Biochemist: The target is a Pseudomonadota protein annotated as RNA signal recognition particle.

Target sequence: MSFIDGFVLAVPTANKQAFRDQATFAAKVFIEHGALRVIECWGEEVTEGEKTDFLRAVQAKDDETVMFSWIEWPSRAARDAGNDKVANDPRMQPDAKEQRHFDGTRMIYGGFSPLLDVRAT

Starting minibinder: MSESERESVEAERKLFRKMIKILRREKEENRREKLSPELSEKFKQLIKNLELMEKYPNYSAMYFSVILSAFDRLRREFLRLR

In silico complex, binder last:
């Protein structure tokens, strides 16, 4: 059964390209370690709710855009093994040359088993 | 770097320092009580990764989530053994 790592975060709208560049590199490393798919979605039509919504969930500021993202793995076991390899991959380690692109303390994330997985074709 | 950006970086560093402190305490208890040799290496590597993130607060969002998830998993495994 597939397994999903899900994320919601607020990214300064001005940092879109830099965030995309860093995320593109990171996604390649995840795929090399067994992820099937990495999808990162830039918020375009994010609805405000009466009690909650994506904006409130991550305390998005007026100059930030919400991202909704996930990593698909072929199984829970493949995800655990792959994440262990990613955690220790030197290419993922931060260094002094990179710039900050988002506030990690407001990011939410978790692991999910698909309750339903229906595909076209 | 803006004042808001500096506050955010400091909040993340605080989080990592707290996590490192917890892991060092649990790693030492694991060693002292001889609970799991496998966990000793996991503690060591995760502490090293967190120390780098505390020093350089510019990690990818996906990597950040992986490290936080690894912290939760390692803690759950340790607490089951003690």
């Amino acid at each position: 059964m597939s397994f999903i790592d899900g994320f919601v975060l607020a990214v300064p709208t001005a940092n879109k390209q830099a965030f995309r560049d860093q995320a593109t590199f990171a996604a390649k490393v995840f795929i090399e370690h067994g992820a099937l798919r990495v999808i990162e979605c830039w918020g375009e039509e994010v609805t405000e709710g009466e009690k909650t919504d994506f904006l409130r969930a991550v305390q998005a500021k007026d100059d930030e855009t919400v991202m909704f993202s996930w990593i698909e793995w072929p199984s829970r076991a493949a995800r655990d093994a792959g994440n262990d390899k990613v955690a220790n991959d030197p290419r993922m380690q931060p260094d002094a040359k990179e710039q900050r692109h988002f506030d990690g303390t407001r990011m939410i994330y978790g692991g999910f088993s698909p309750l339903l997985d229906v595909r076209a074709t | 770097m803006s004042e808001s950006e500096r506050e955010s970086v400091e909040a993340e560093r605080k989080l990592f320092r707290k996590m490192i402190k917890i892991l060092r305490r649990e790693k030492e208890e694991n060693r002292r009580e001889k609970l799991s040799p496998e966990l000793s290496e996991k503690f060591k590597q995760l502490i090293k990764n967190l120390e780098l993130m505390e020093k350089y607060p510019n990690y990818s969002a996906m990597y950040f989530s992986v490290i936080l998830s690894a912290f939760d998993r390692l803690r759950r495994e340790f607490l089951r053994l003690r």

Structural biologist: All structures and mutation effects here are computed predictions, not measurements.

Biochemist: The first step is Y63A, in the binder's third helix. What does that tyrosine touch, and what happens?

Structural biologist: It lies against target V86, A87 and M92 and hydrogen-bonds to the A87 backbone. The mutant ranks lower than the start. Alanine only grazes M92, and binder I67 loses contact with target A87, so the large ring probably helps seat this helix.

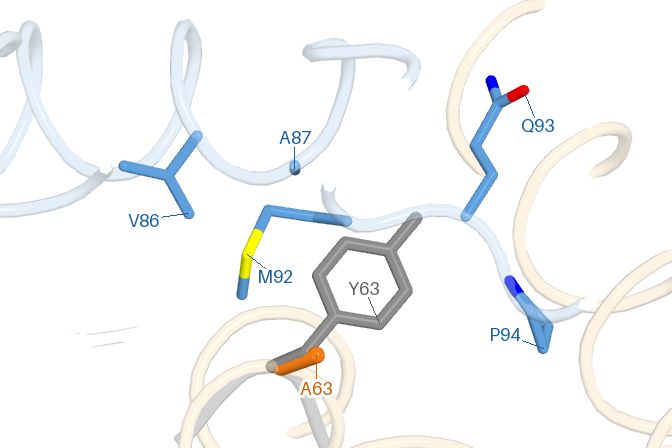
Binder Y63A beside target V86, A87 and M92, with the old side chain gray, the new one orange and target residues blue. Here and below, any dashes link polar atoms that lie close in one sampled model; some don't hold up in repeat predictions, and the text doesn't count them.

Biochemist: What about S60Q, in the loop before that helix?

Structural biologist: The serine rests on target Q22. With glutamine, the ranking hardly moves. It keeps Q22 and reaches target M92, but the added contact brings no evident benefit.

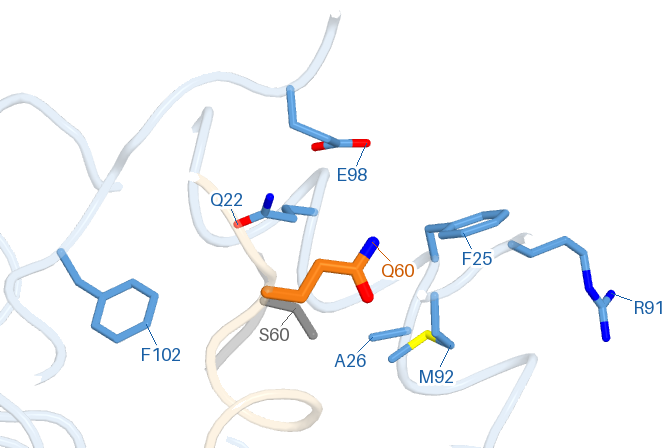
Binder S60Q with nearby target residues, including Q22 and M92.

Biochemist: Suppose the tyrosine against target V86, A87 and M92 becomes an acid, Y63E?

Structural biologist: That ranks far lower. Glutamate touches M92 but gives up the other packing and the hydrogen bond. Placing a charge on this nonpolar patch likely adds to the cost of losing the ring.

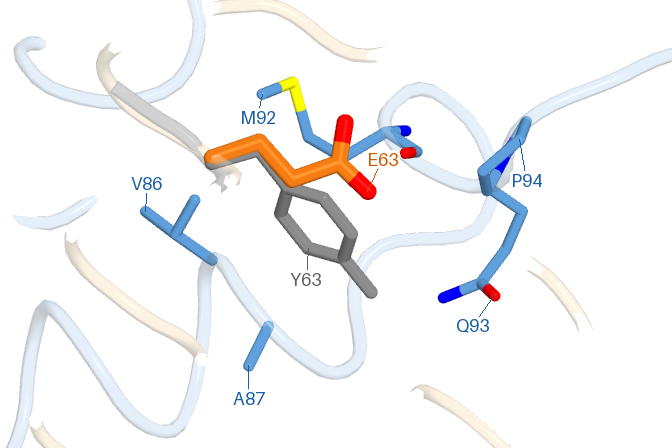
Binder Y63E with target V86, A87 and M92.

Biochemist: How does E12D fare, in the first helix?

Structural biologist: The glutamate forms a salt bridge with target R100, hydrogen-bonds to the G104 backbone and touches T105, close to the like-charged D103. The mutant ranks level with the start. Aspartate keeps the bridge and bonds to the G104 and T105 backbones, so a shorter acid apparently serves.

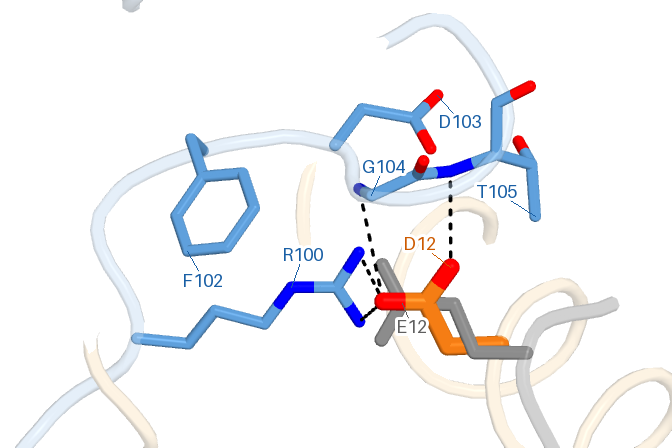
Binder E12D with target R100, D103, G104 and T105.

Biochemist: And A61L, at the beginning of the third helix?

Structural biologist: The alanine sits against target F19 and F102. Leucine ranks lower. It adds target L9 and M107, but binder M62 and Y63 each lose some of their original packing, suggesting that its bulk displaces its neighbours.

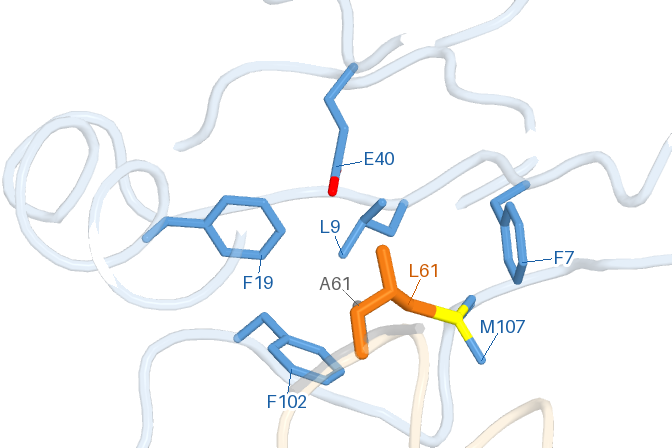
Binder A61L among target L9, F19, F102 and M107.

Biochemist: What does Y56A do in the binder's loop?

Structural biologist: It removes a ring lying along target P94, D95 and A96, and the rank is essentially unchanged. Alanine merely brushes P94, so that packing seems dispensable.

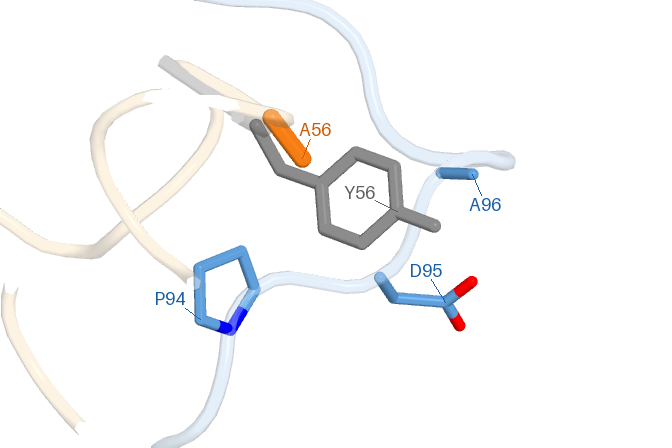
Binder Y56A with target P94, D95 and A96.

Biochemist: And if that same ring gives way to aspartate, Y56D?

Structural biologist: This ranks higher and becomes the incumbent, the design that later mutations build on. Aspartate touches only target P94. Nearby, binder Y59 gains a hydrogen bond to target R100, and binder N58 now uses its own backbone to bond to the target's D95 backbone. Since alanine makes no difference, the gain probably comes from aspartate adjusting the loop, rather than from removing the ring.

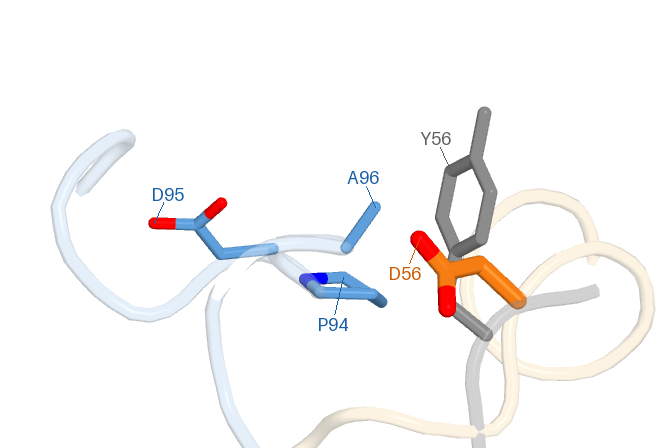
Binder Y56D with target P94, D95 and A96.

Biochemist: With Y56D carried forward, what about Q45E in the second helix?

Structural biologist: The glutamine leans on target N88. Glutamate ranks about even with the incumbent. It keeps that contact and adds a hydrogen bond to N88, without apparent advantage.

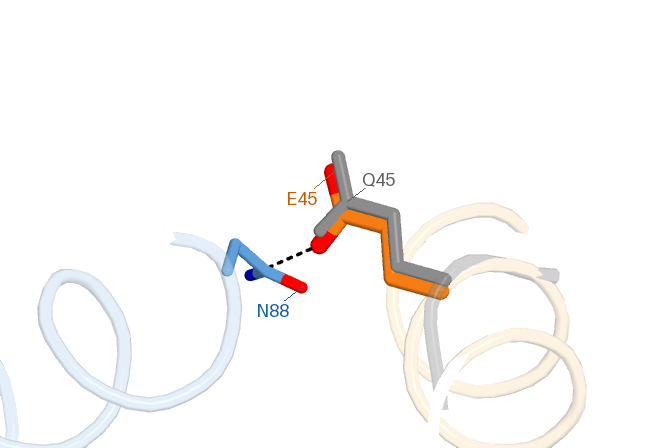
Binder Q45E beside target N88.

Biochemist: How does F64M turn out, in the third helix?

Structural biologist: The phenylalanine covers target F102, G104 and M107. The design ranks lower with methionine. It touches the same residues, so the contacts alone don't explain the drop; a flat, rigid ring may fit better than a flexible chain.

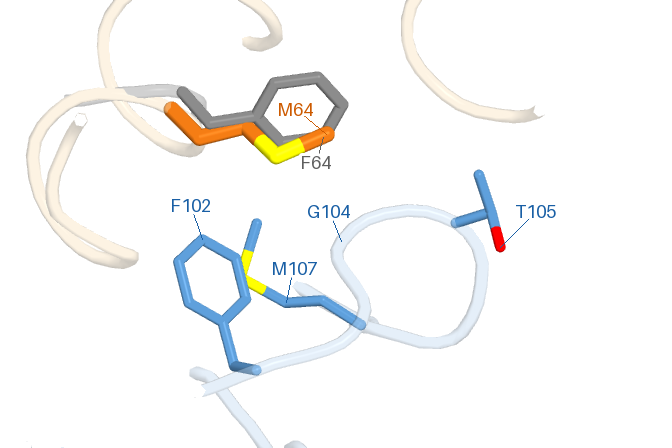
Binder F64M with target F102, G104 and M107.

Biochemist: Back at the glutamine touching target N88, what does Q45T do?

Structural biologist: It ranks lower. Threonine scarcely reaches N88. Given that glutamate is tolerated, length may matter more than charge here, and threonine's branching is also less suited to a helix.

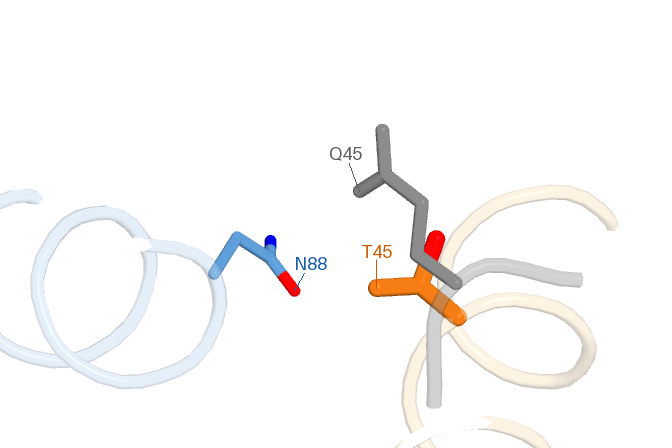
Binder Q45T beside target N88.

Biochemist: What happens with M62S?

Structural biologist: In the incumbent, this third-helix methionine contacts target F30 and E40. Serine lowers the rank. It retains only F30, and presumably leaves empty some space that the long nonpolar chain fills.

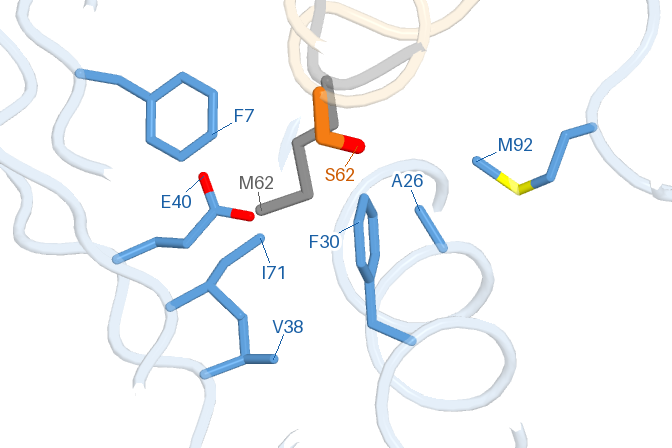
Binder M62S with target residues including F30, E40 and I71.

Biochemist: The next step, E12S, replaces the glutamate that pairs with target R100 and bonds to the G104 backbone. Where does it land?

Structural biologist: Far lower than the incumbent. Serine loses both interactions and makes only glancing contact with target R100 and T105. Together with the tolerated aspartate, this points to the carboxylate as the important feature.

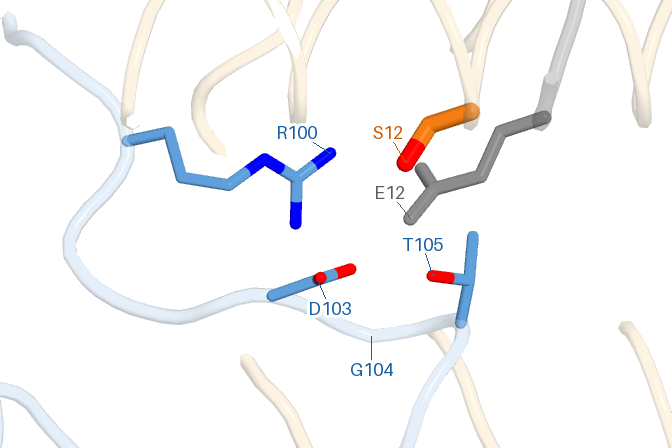
Binder E12S with target R100, G104 and T105.

Biochemist: And R73I, farther along the third helix?

Structural biologist: The arginine forms salt bridges with target D80 and D84, although the target's positive R79 is close. Isoleucine ranks lower. It makes no lasting contact with the target, suggesting that those bridges outweigh any repulsion from R79.

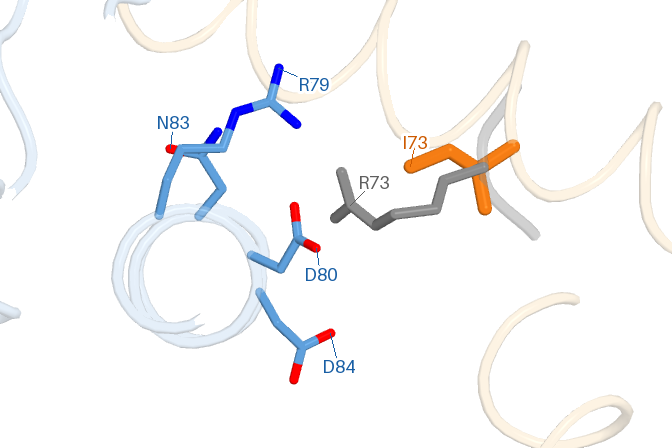
Binder R73I with target R79, D80 and D84.

Biochemist: What about V9D, in the first helix?

Structural biologist: The valine nestles against target R100. This mutant ranks far lower. Aspartate hardly meets R100 and forms no salt bridge with it, while binder F64 loses target F102 and binder R73 loses its bridge to target D80. Nonpolar support for R100 seems more useful here than another acid beside binder E12.

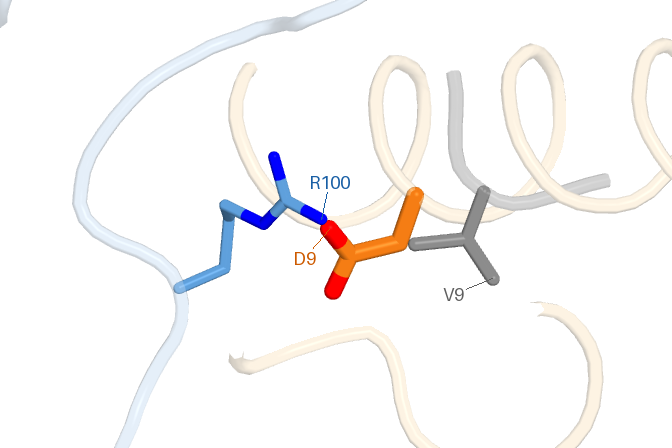
Binder V9D beside target R100.

Biochemist: What does S40D change in the second helix?

Structural biologist: The serine has no persistent contact with the target. The mutation ranks lower. Aspartate has none either, so there is no direct explanation. The effect may be indirect, since contacts shift elsewhere and binder Y59 loses its hydrogen bond to target R100.

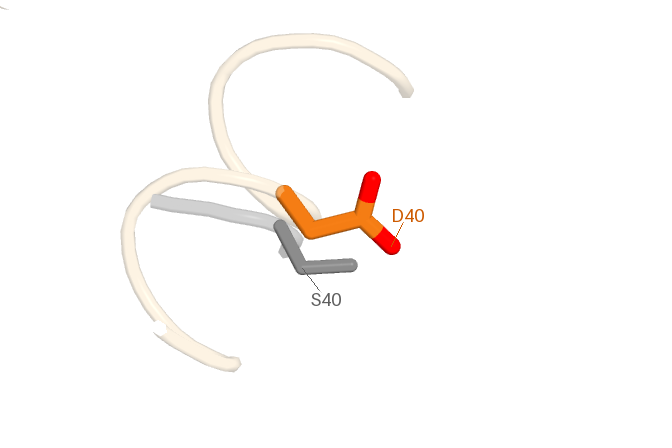
Binder S40D, with no target residue near enough to draw.

Biochemist: Suppose the ring on target F102, G104 and M107 becomes arginine, F64R?

Structural biologist: The result ranks lower. Arginine hydrogen-bonds to the G104 backbone but leaves F102 and M107, and binder E12 loses its own bond to G104. Taken with methionine, this suggests a preference for the aromatic ring.

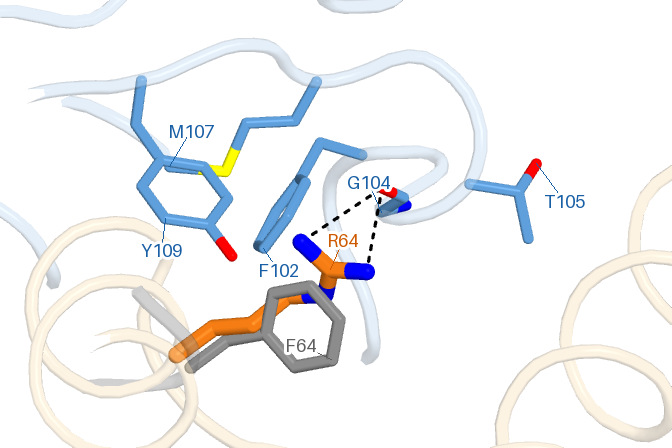
Binder F64R with target F102, G104 and M107.

Biochemist: How does A70V fare, in the third helix?

Structural biologist: The alanine doesn't consistently touch the target. Valine ranks higher, giving a new incumbent. It reaches target N83, and binder R73 gains a hydrogen bond to the target's D80 backbone. The extra bulk plausibly closes a small gap at the edge of the interface.

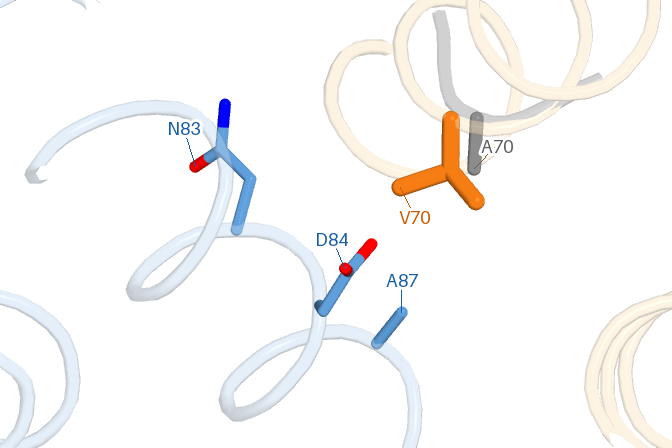
Binder A70V with target N83, D84 and A87.

Biochemist: With Y56D and A70V in place, what does A61P do?

Structural biologist: The alanine now contacts target F102 and M107. Proline ranks about the same, so the incumbent stays. It adds target L9 and F19, giving it the same partners as leucine. Perhaps it avoids leucine's penalty because it is compact and fits the start of a helix.

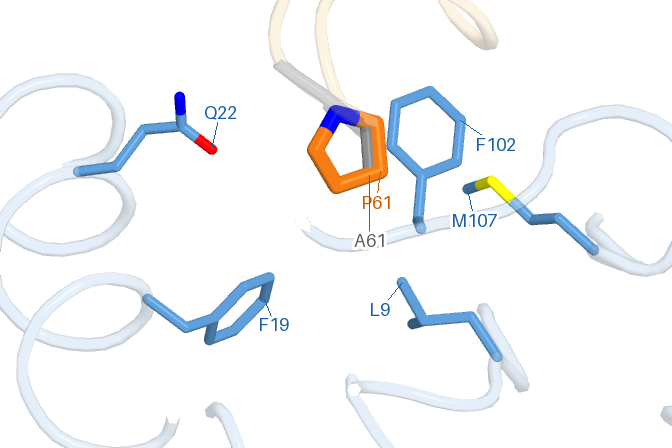
Binder A61P among target L9, F19, F102 and M107.

Biochemist: Which design comes out best overall?

Structural biologist: The one carrying Y56D and A70V, which ranks far higher than the start and has a confidently predicted interface.

Final sequence: MSESERESVEAERKLFRKMIKILRREKEENRREKLSPELSEKFKQLIKNLELMEKDPNYSAMYFSVILSVFDRLRREFLRLR

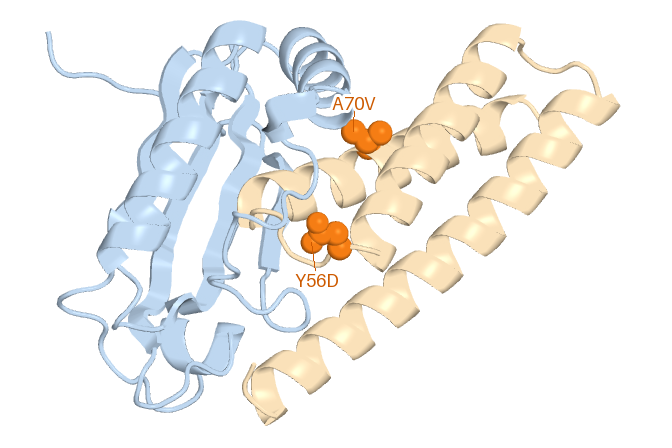
The final complex, with the target pale blue, the binder pale orange and the side chains from Y56D and A70V as orange spheres.

Biochemist: So what does this target want from a binder?

Structural biologist: The predictions favor a third helix with large, mostly nonpolar side chains: binder M62 against target F30, binder Y63 against target A87 and M92, and binder F64 against target F102 and G104. Around that core, they favor an acid at binder position 12 and valine at 9 to hold target R100, plus arginine at 73 facing target D80 and D84.

Elsewhere on the binder, they favor aspartate at 56 beside target P94, valine at 70 to reach target N83, a compact residue at 61, and glutamine or glutamate at 45 to reach target N88. They disfavor acids at binder positions 9, 40 and 63, shrinking 62 or 63, leucine at 61, flexible chains in place of the ring at 64, and giving up the salt bridges at 12 or 73.